Target, a DUF3887 domain-containing protein from Bacteroidaceae: MKQMMLLICCLLPIFSSCSSDESSTANFTVRYQEHSPWTIDPAIVETILEYQDQQQLINNSIPITIDHAELTDEDLRDMAMQAAGQAFQNMEKYDYNQVIRDAGLSVSEPVTLTISYQVGLIGNWGDDFISYVSFPLKINLQ

Starting design, a 65-residue minibinder: MDELIEEMKEELKEKYLKYMKKMADDEDDVLYGHARFQWKDKDGNKVVLEFDVEYSNGEVSIYYN

Structure prediction before any mutation:
Amino acid sequence: MKQMMLLICCLLPIFSSCSSDESSTANFTVRYQEHSPWTIDPAIVETILEYQDQQQLINNSIPITIDHAELTDEDLRDMAMQAAGQAFQNMEKYDYNQVIRDAGLSVSEPVTLTISYQVGLIGNWGDDFISYVSFPLKINLQ
Amino acid sequence: MDELIEEMKEELKEKYLKYMKKMADDEDDVLYGHARFQWKDKDGNKVVLEFDVEYSNGEVSIYYN
């Protein structure tokens, strides 16, 4: 089925129905959810999470903006996925082995630490709109 | 509802694949994710859709719960 004309037509109704160029912004936050292995020294996980908090990688605000005034549930789902992608990109830039070494911590043998995070609307944890996406961050500790 | 679920699974697969491939050390890695979406439909009924995400063998699989 040829849908290229439908995409163009969808843009045209937007122009005719909008009397102003409005945008909407939703703010997402990243929360720690859990980690594996659960037996890892808790000081290591705490140190990483405290560093991430200091760098505004968690307990933060990730603004996502779209080009229309009324947010639908579909918009919010797409925006949550976009916010999760940004959160991961921001987190992967850091050397977490160096972070724990700077804190005087080490592992006795190599271990892969996986930390899972949830991304959802700020102020939406436990209210009527309980939507979130999660993503893992894999950290190879040595 | 089945059509919406299949559309959402395809969208999730595409988005998760992009970032999980980047996270994985190689195609042998196994990584997990989860997505929960809640809203009210036109009749005011609460809808909750939950999906488990698994990356393995270089591919993403989405499981509707």

The site combines a target helix, running from D73 to E92, with a target strand, from Y132 to N140. The binder lays its first helix across both and pairs its first strand with the target's. Structures and binding effects here all come from calculation, with nothing measured. Each step mutates the parent, the best design so far. Mutations are always in the binder, and residues numbered above 65 are always the target's.

The first step is Y19M/K22R, in the binder's helix, where Y19 rests on F88, F135 and P136, and K22 forms a salt bridge with E92. Predicted affinity is much higher, and this becomes the parent. M19 lies against A84 and F135, R22 keeps the bridge, and nearby M23 shifts toward F135. Flexible methionine may fit between the target's helix and strand better than a rigid ring, though the two mutations are not separated.

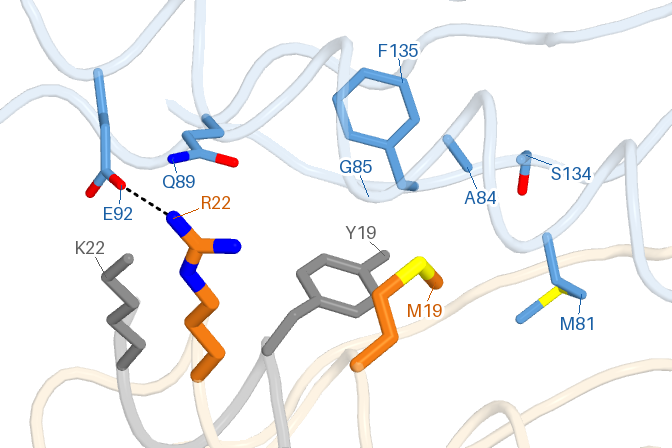
Y19M/K22R near A84, E92 and F135, with old side chains gray, new ones orange and target residues blue. The close-ups each come from a single predicted structure, whose polar contacts are dashed; a bond that most other predictions lack is treated as absent in the text.

Next comes K15N/R22W/L31V. In the helix, K15 pairs with D78 and R22 with E92, while L31 in the strand touches P136 and K138. The variant has far lower predicted affinity. W22 finds G85, F88 and Q89, but both charge pairs are gone, V31 falls short of K138, and D25 loses its bridge to that lysine. The added packing probably cannot repay these losses.

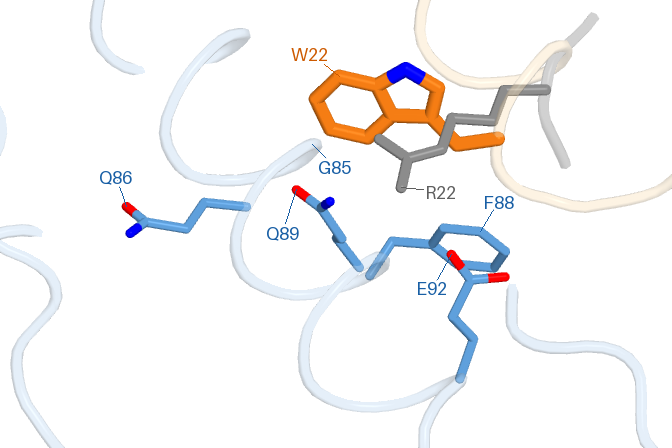
R22W with the target's G85, F88, Q89 and E92.

L31E/Y32S changes the leucine lying on P136 and K138, and a tyrosine that only grazes P136. Predicted affinity drops sharply. E31 forms a salt bridge with K138 as D25 loses its own, so the new acid may merely compete for a lysine that already has partners. Removing the ring at 32 could also weaken the binder's fold.

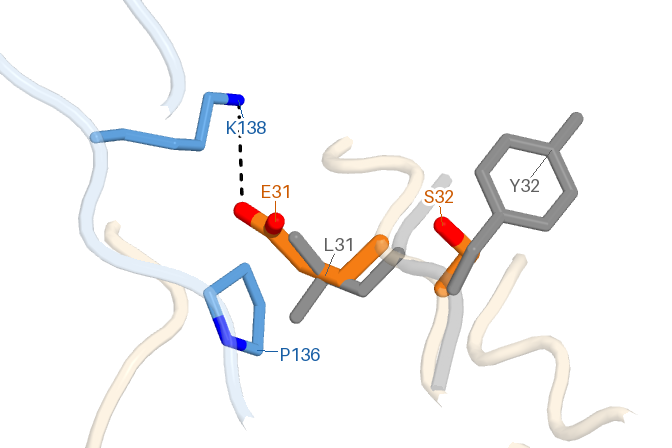
L31E/Y32S beside the target's P136 and K138.

Y32G/R36F/F37L also alters the strand. Y32 is peripheral, R36 hydrogen bonds to the backbone of F129, I130 and Y132, and F37 sits on R77 and V133. The result is a far lower predicted affinity, with no reliable pose from which to read contacts. Glycine tends to destabilize strands, and losing the arginine or the ring at 37 could loosen the pairing further.

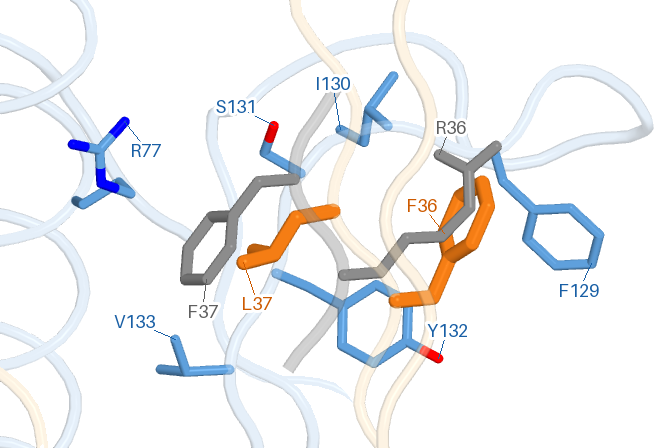
R36F/F37L overlaid on the parent's pose, near R77, I130, Y132 and V133.

K15R/Y32F replaces the lysine that contacts D78 and M81, along with the tyrosine at the edge of P136. Predicted affinity is essentially unchanged, and the parent stays. R15 makes the same salt bridge and packing, and F32 remains marginal. Either long, basic side chain seems to serve at 15, and the hydroxyl at 32 looks dispensable.

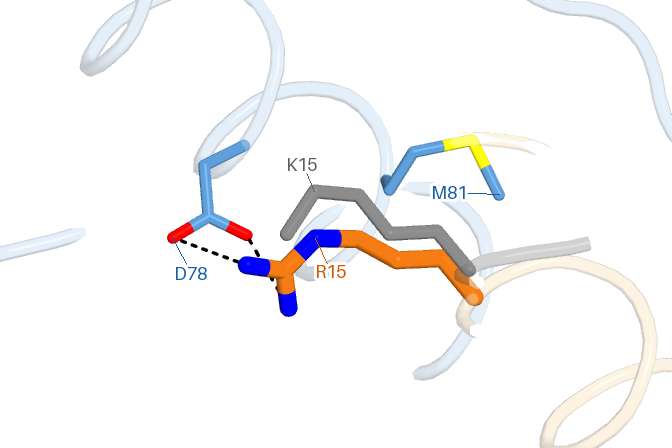
K15R with the target's D78 and M81.

M8I/E11N lies early in the helix. M8 leans on R77, and E11 bridges to R77 but sits close to the acidic E74. Predicted affinity is higher, making this the new parent. I8 still touches R77, N11 hydrogen bonds to D78, and M19 adds G85. A neutral amide plausibly suits this acidic stretch by removing repulsion, although I8 may share the credit.

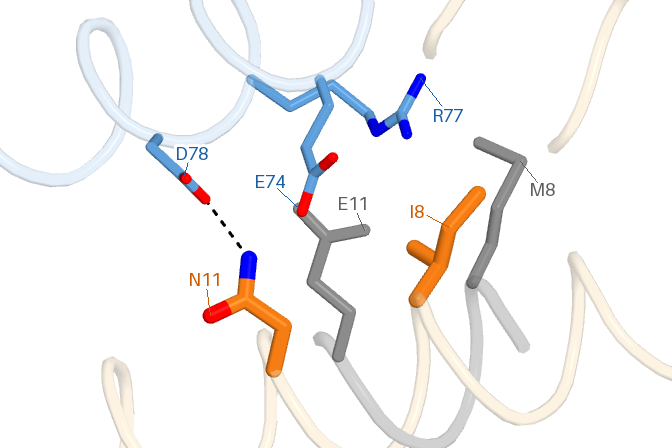
M8I/E11N facing the target's E74, R77 and D78.

In L4Y/L12H, the first leucine hardly reaches R77 and the second rests on M81. This gives a much lower predicted affinity and no dependable pose. Polar histidine is probably a poor partner for M81, and tyrosine at 4 might disturb the helix's own packing.

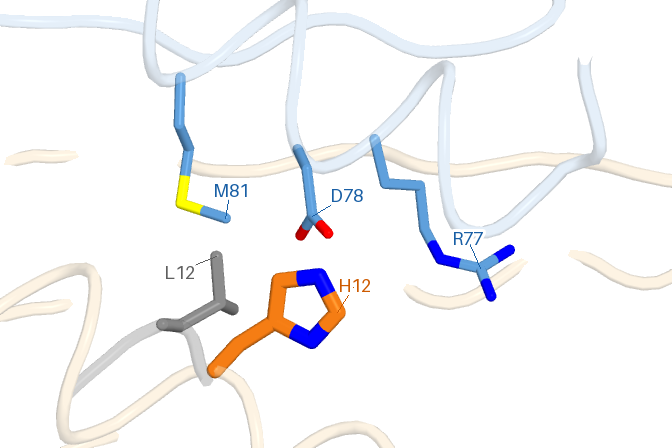
L12H with the target's R77, D78 and M81.

L12V/M19V/R22Y runs along the helix: L12 covers M81, M19 touches A84, G85 and F135, and R22 meets F88 and E92. Predicted affinity falls a long way. V12 has no stable contact, V19 reaches only M81, and Y22 moves to Q89. N11 and D25 lose their polar contacts too. The valines are probably too short, as well as poor helix formers, and tyrosine cannot replace the charge pair.

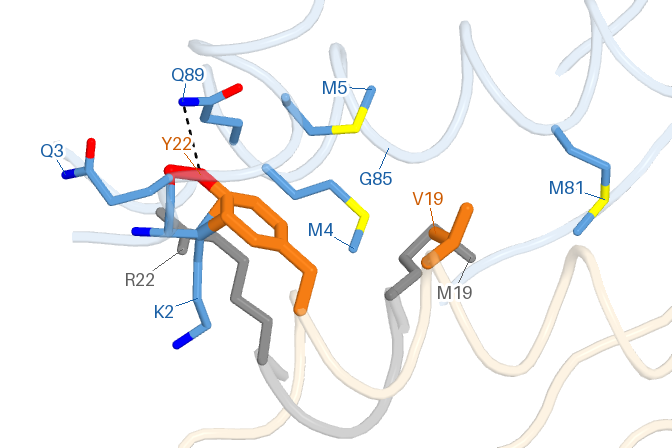
M19V/R22Y near the target's M81, G85 and Q89.

R22K/M23Q changes the arginine paired with E92 and the methionine lying on F88, F135 and P136. Predicted affinity holds about level, so the parent is kept. K22 preserves the salt bridge, while Q23 stays on F88 and hydrogen bonds to the backbone of P136 and K138. Those bonds may be offset by lost packing, including that of L31 on K138. That lysine serves here hints that M19 drove the first step's gain.

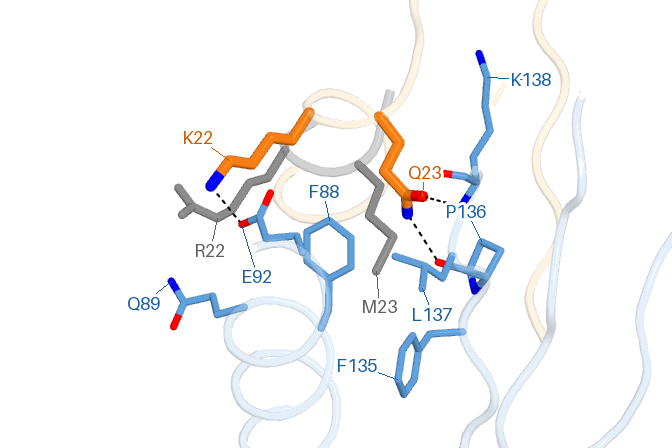
R22K/M23Q with the target's F88, E92, P136 and K138.

R22L/F37L puts leucine in place of both the E92 partner and the ring on R77 and V133. Predicted affinity is far lower, and the binder has no convincing placement. Giving up a salt bridge on one side of the interface and aromatic packing on the other may be too much, though either could be responsible.

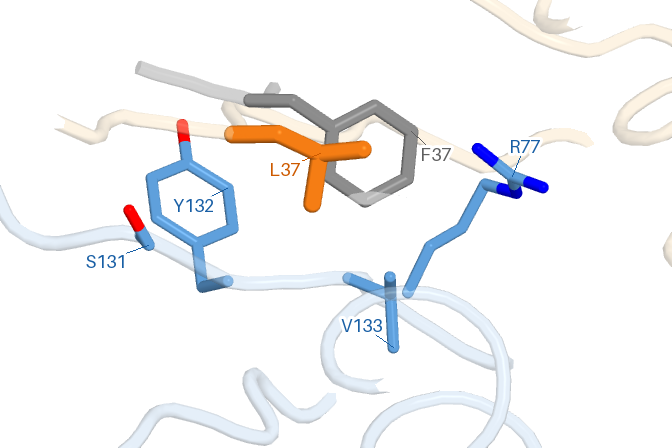
F37L with the target's R77, Y132 and V133.

The following step, K15S/R22Y, replaces the lysine lying along D78 and M81 and the arginine on F88 and E92. A steep fall in predicted affinity follows. The binder shifts, S15 makes no lasting contact, and Y22 keeps only F88. I8, N11 and D25 also lose contacts, suggesting that these long basic residues help hold the helix in register.

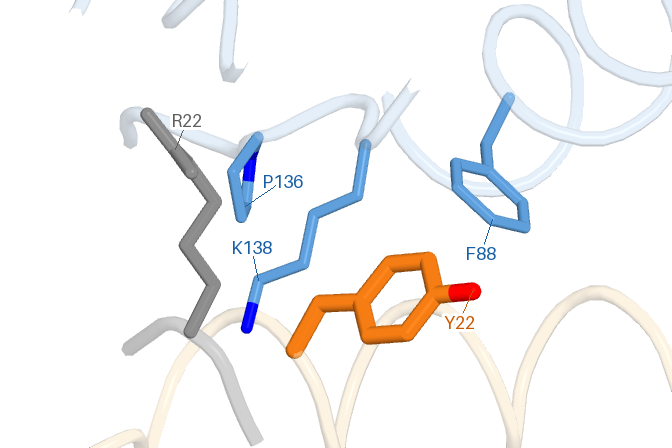
R22Y near F88, P136 and K138, with the parent overlaid on the variant's pose.

R22S/D29E/L31I involves the E92 bridge, the loop aspartate paired with K138, and the leucine on P136 and K138. Predicted affinity ends up much lower. E29 retains its salt bridge, but I31 touches only P136, and S22 scarcely reaches F88. The missing positive charge at 22 is a likely contributor, as it is the least conservative of the changes.

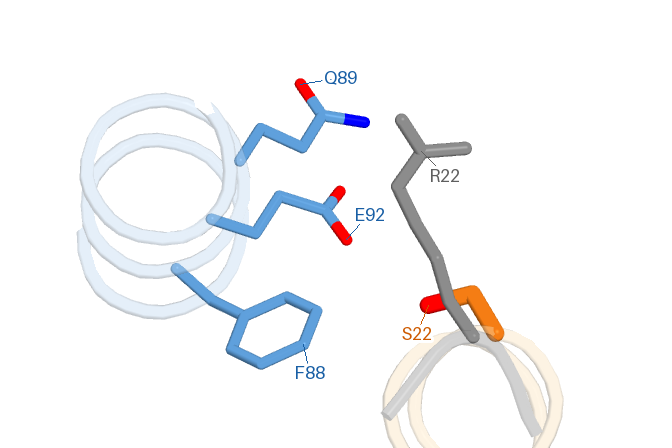
R22S with the target's F88, Q89 and E92.

G33S/F37W returns to the strand, where G33 just brushes S134 and F37 lies on R77 and V133. Here predicted affinity is far lower. S33 hydrogen bonds to the S134 backbone and W37 extends to A80, S131 and Y132, but Y16 loses its bond to S134, L12 leaves M81, and N11 releases D78. The extra bulk may push the helix out of place.

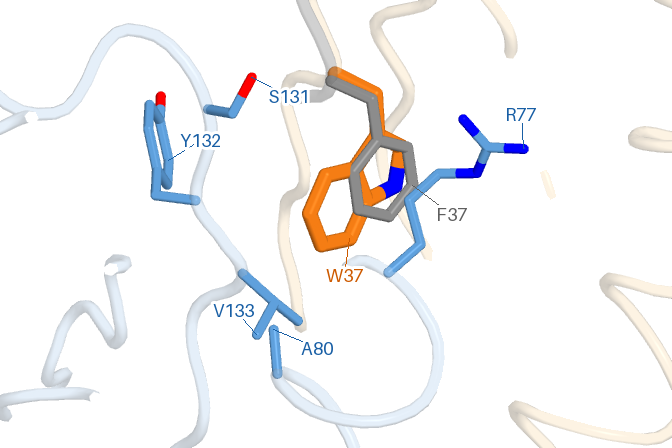
F37W among the target's R77, A80, S131, Y132 and V133.

M23Q/H34Y/W39E spans helix and strand. M23 contacts F88, F135 and P136, H34 lies on Y132 and pairs with S134 through its backbone, and W39 touches D73. Predicted affinity rises, and the variant takes over as parent. Q23 hydrogen bonds to the backbone of P136 and K138, Y34 preserves the pairing, and E39 bridges to R77 despite the nearby D73. M19 also reaches F88. The new polar contacts may explain the gain, but Q23 brought none alongside K22, so it cannot be credited alone.

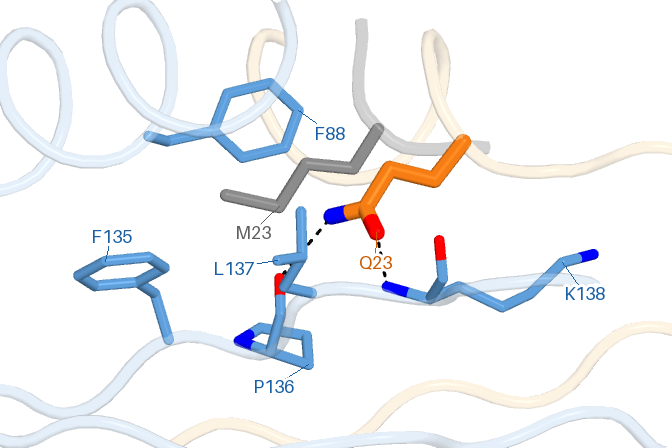
M23Q with the target's F88, P136, L137 and K138.

With A24Y/D29N/Y34L, the residues replaced are a loop alanine at the fringe of K138, the aspartate bridging to K138, and the tyrosine on Y132. Predicted affinity is much lower. Y24 finds no steady partner, N29 loses the bridge, and D25 lets go of N140. L34 keeps the tyrosine's contacts, so a weakened hold by the loop is the likelier cause.

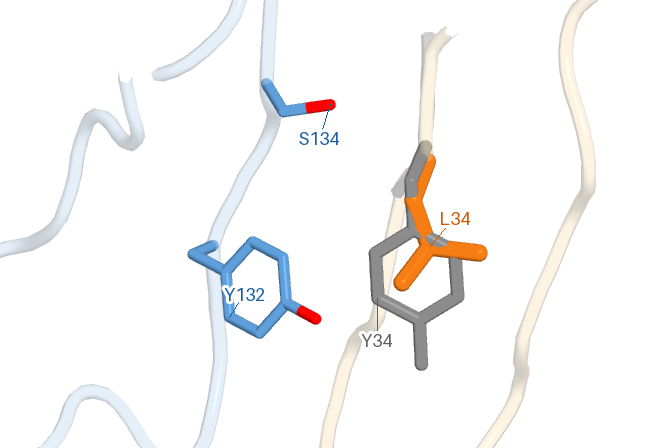
Y34L beside the target's Y132 and S134.

M19L/Q23N/D29W alters the methionine among A84, G85, F88 and F135, the glutamine bonded to the target's backbone, and the acid paired with K138. Predicted affinity declines steeply, and no trustworthy pose emerges. Branched leucine may fit poorly, asparagine may be too short for the backbone bonds, and tryptophan cannot supply the charge.

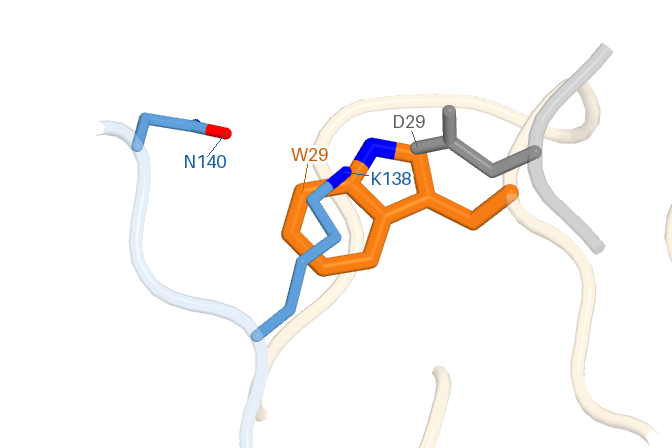
D29W overlaid on the parent's pose, near K138 and N140.

Q23L/F37Q swaps the character of two positions: polar Q23 bonds to P136 and K138, and nonpolar F37 covers R77 and V133. The predicted affinity is far lower, with the pose left uncertain. Leucine's side chain cannot hydrogen bond, and glutamine offers V133 little nonpolar surface. Since methionine is tolerated at 23, leucine's shape or the loss of F37 may matter more than the missing bonds.

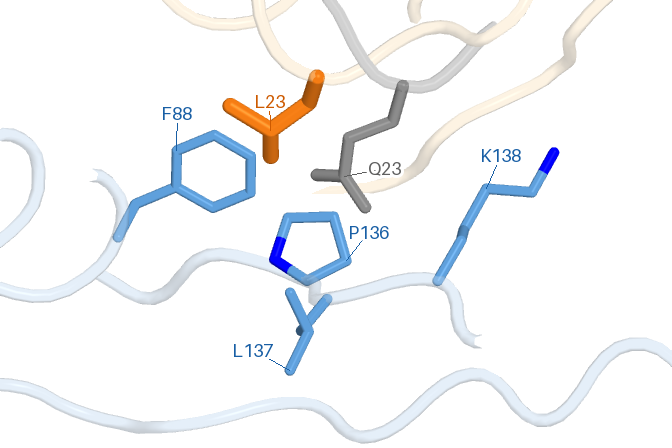
Q23L with the target's F88, P136, L137 and K138.

The best design overall carries M8I/E11N/Y19M/K22R/M23Q/H34Y/W39E, with a confidently modelled interface and much higher predicted affinity than the start.

Final design: MDELIEEIKENLKEKYLKMMKRQADDEDDVLYGYARFQEKDKDGNKVVLEFDVEYSNGEVSIYYN

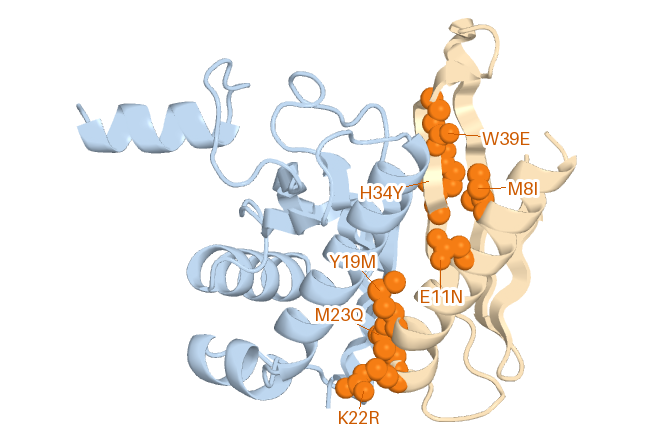
The final complex, with the target pale blue, the binder pale orange and side chains that differ from the start as orange spheres.

Against this target, the predictions favor a nonpolar center, with L12 and Y16 on M81 and a flexible methionine at 19 among A84, G85, F88 and F135. Beside it, the binder's strand pairs with Y132 and S134 through positions 36 and 34, and phenylalanine at 37 covers R77 and V133. Around that center they favor a long basic residue at 15 near D78 and M81, another at 22 for E92, and acids at 25 and 29 with leucine at 31 for K138. The best design also has a neutral amide at 11, glutamine at 23 reaching the target's backbone, and glutamate at 39 for R77, each gained in combination with other mutations.

The changes to avoid, all likewise seen only in combination, are removing the charge at 22 or 29, shortening 12, 15 or 19, replacing F37 or L31, and losing the ring at 32. Extra contacts from a bulky residue or another acid are not favored when they come at the cost of existing ones.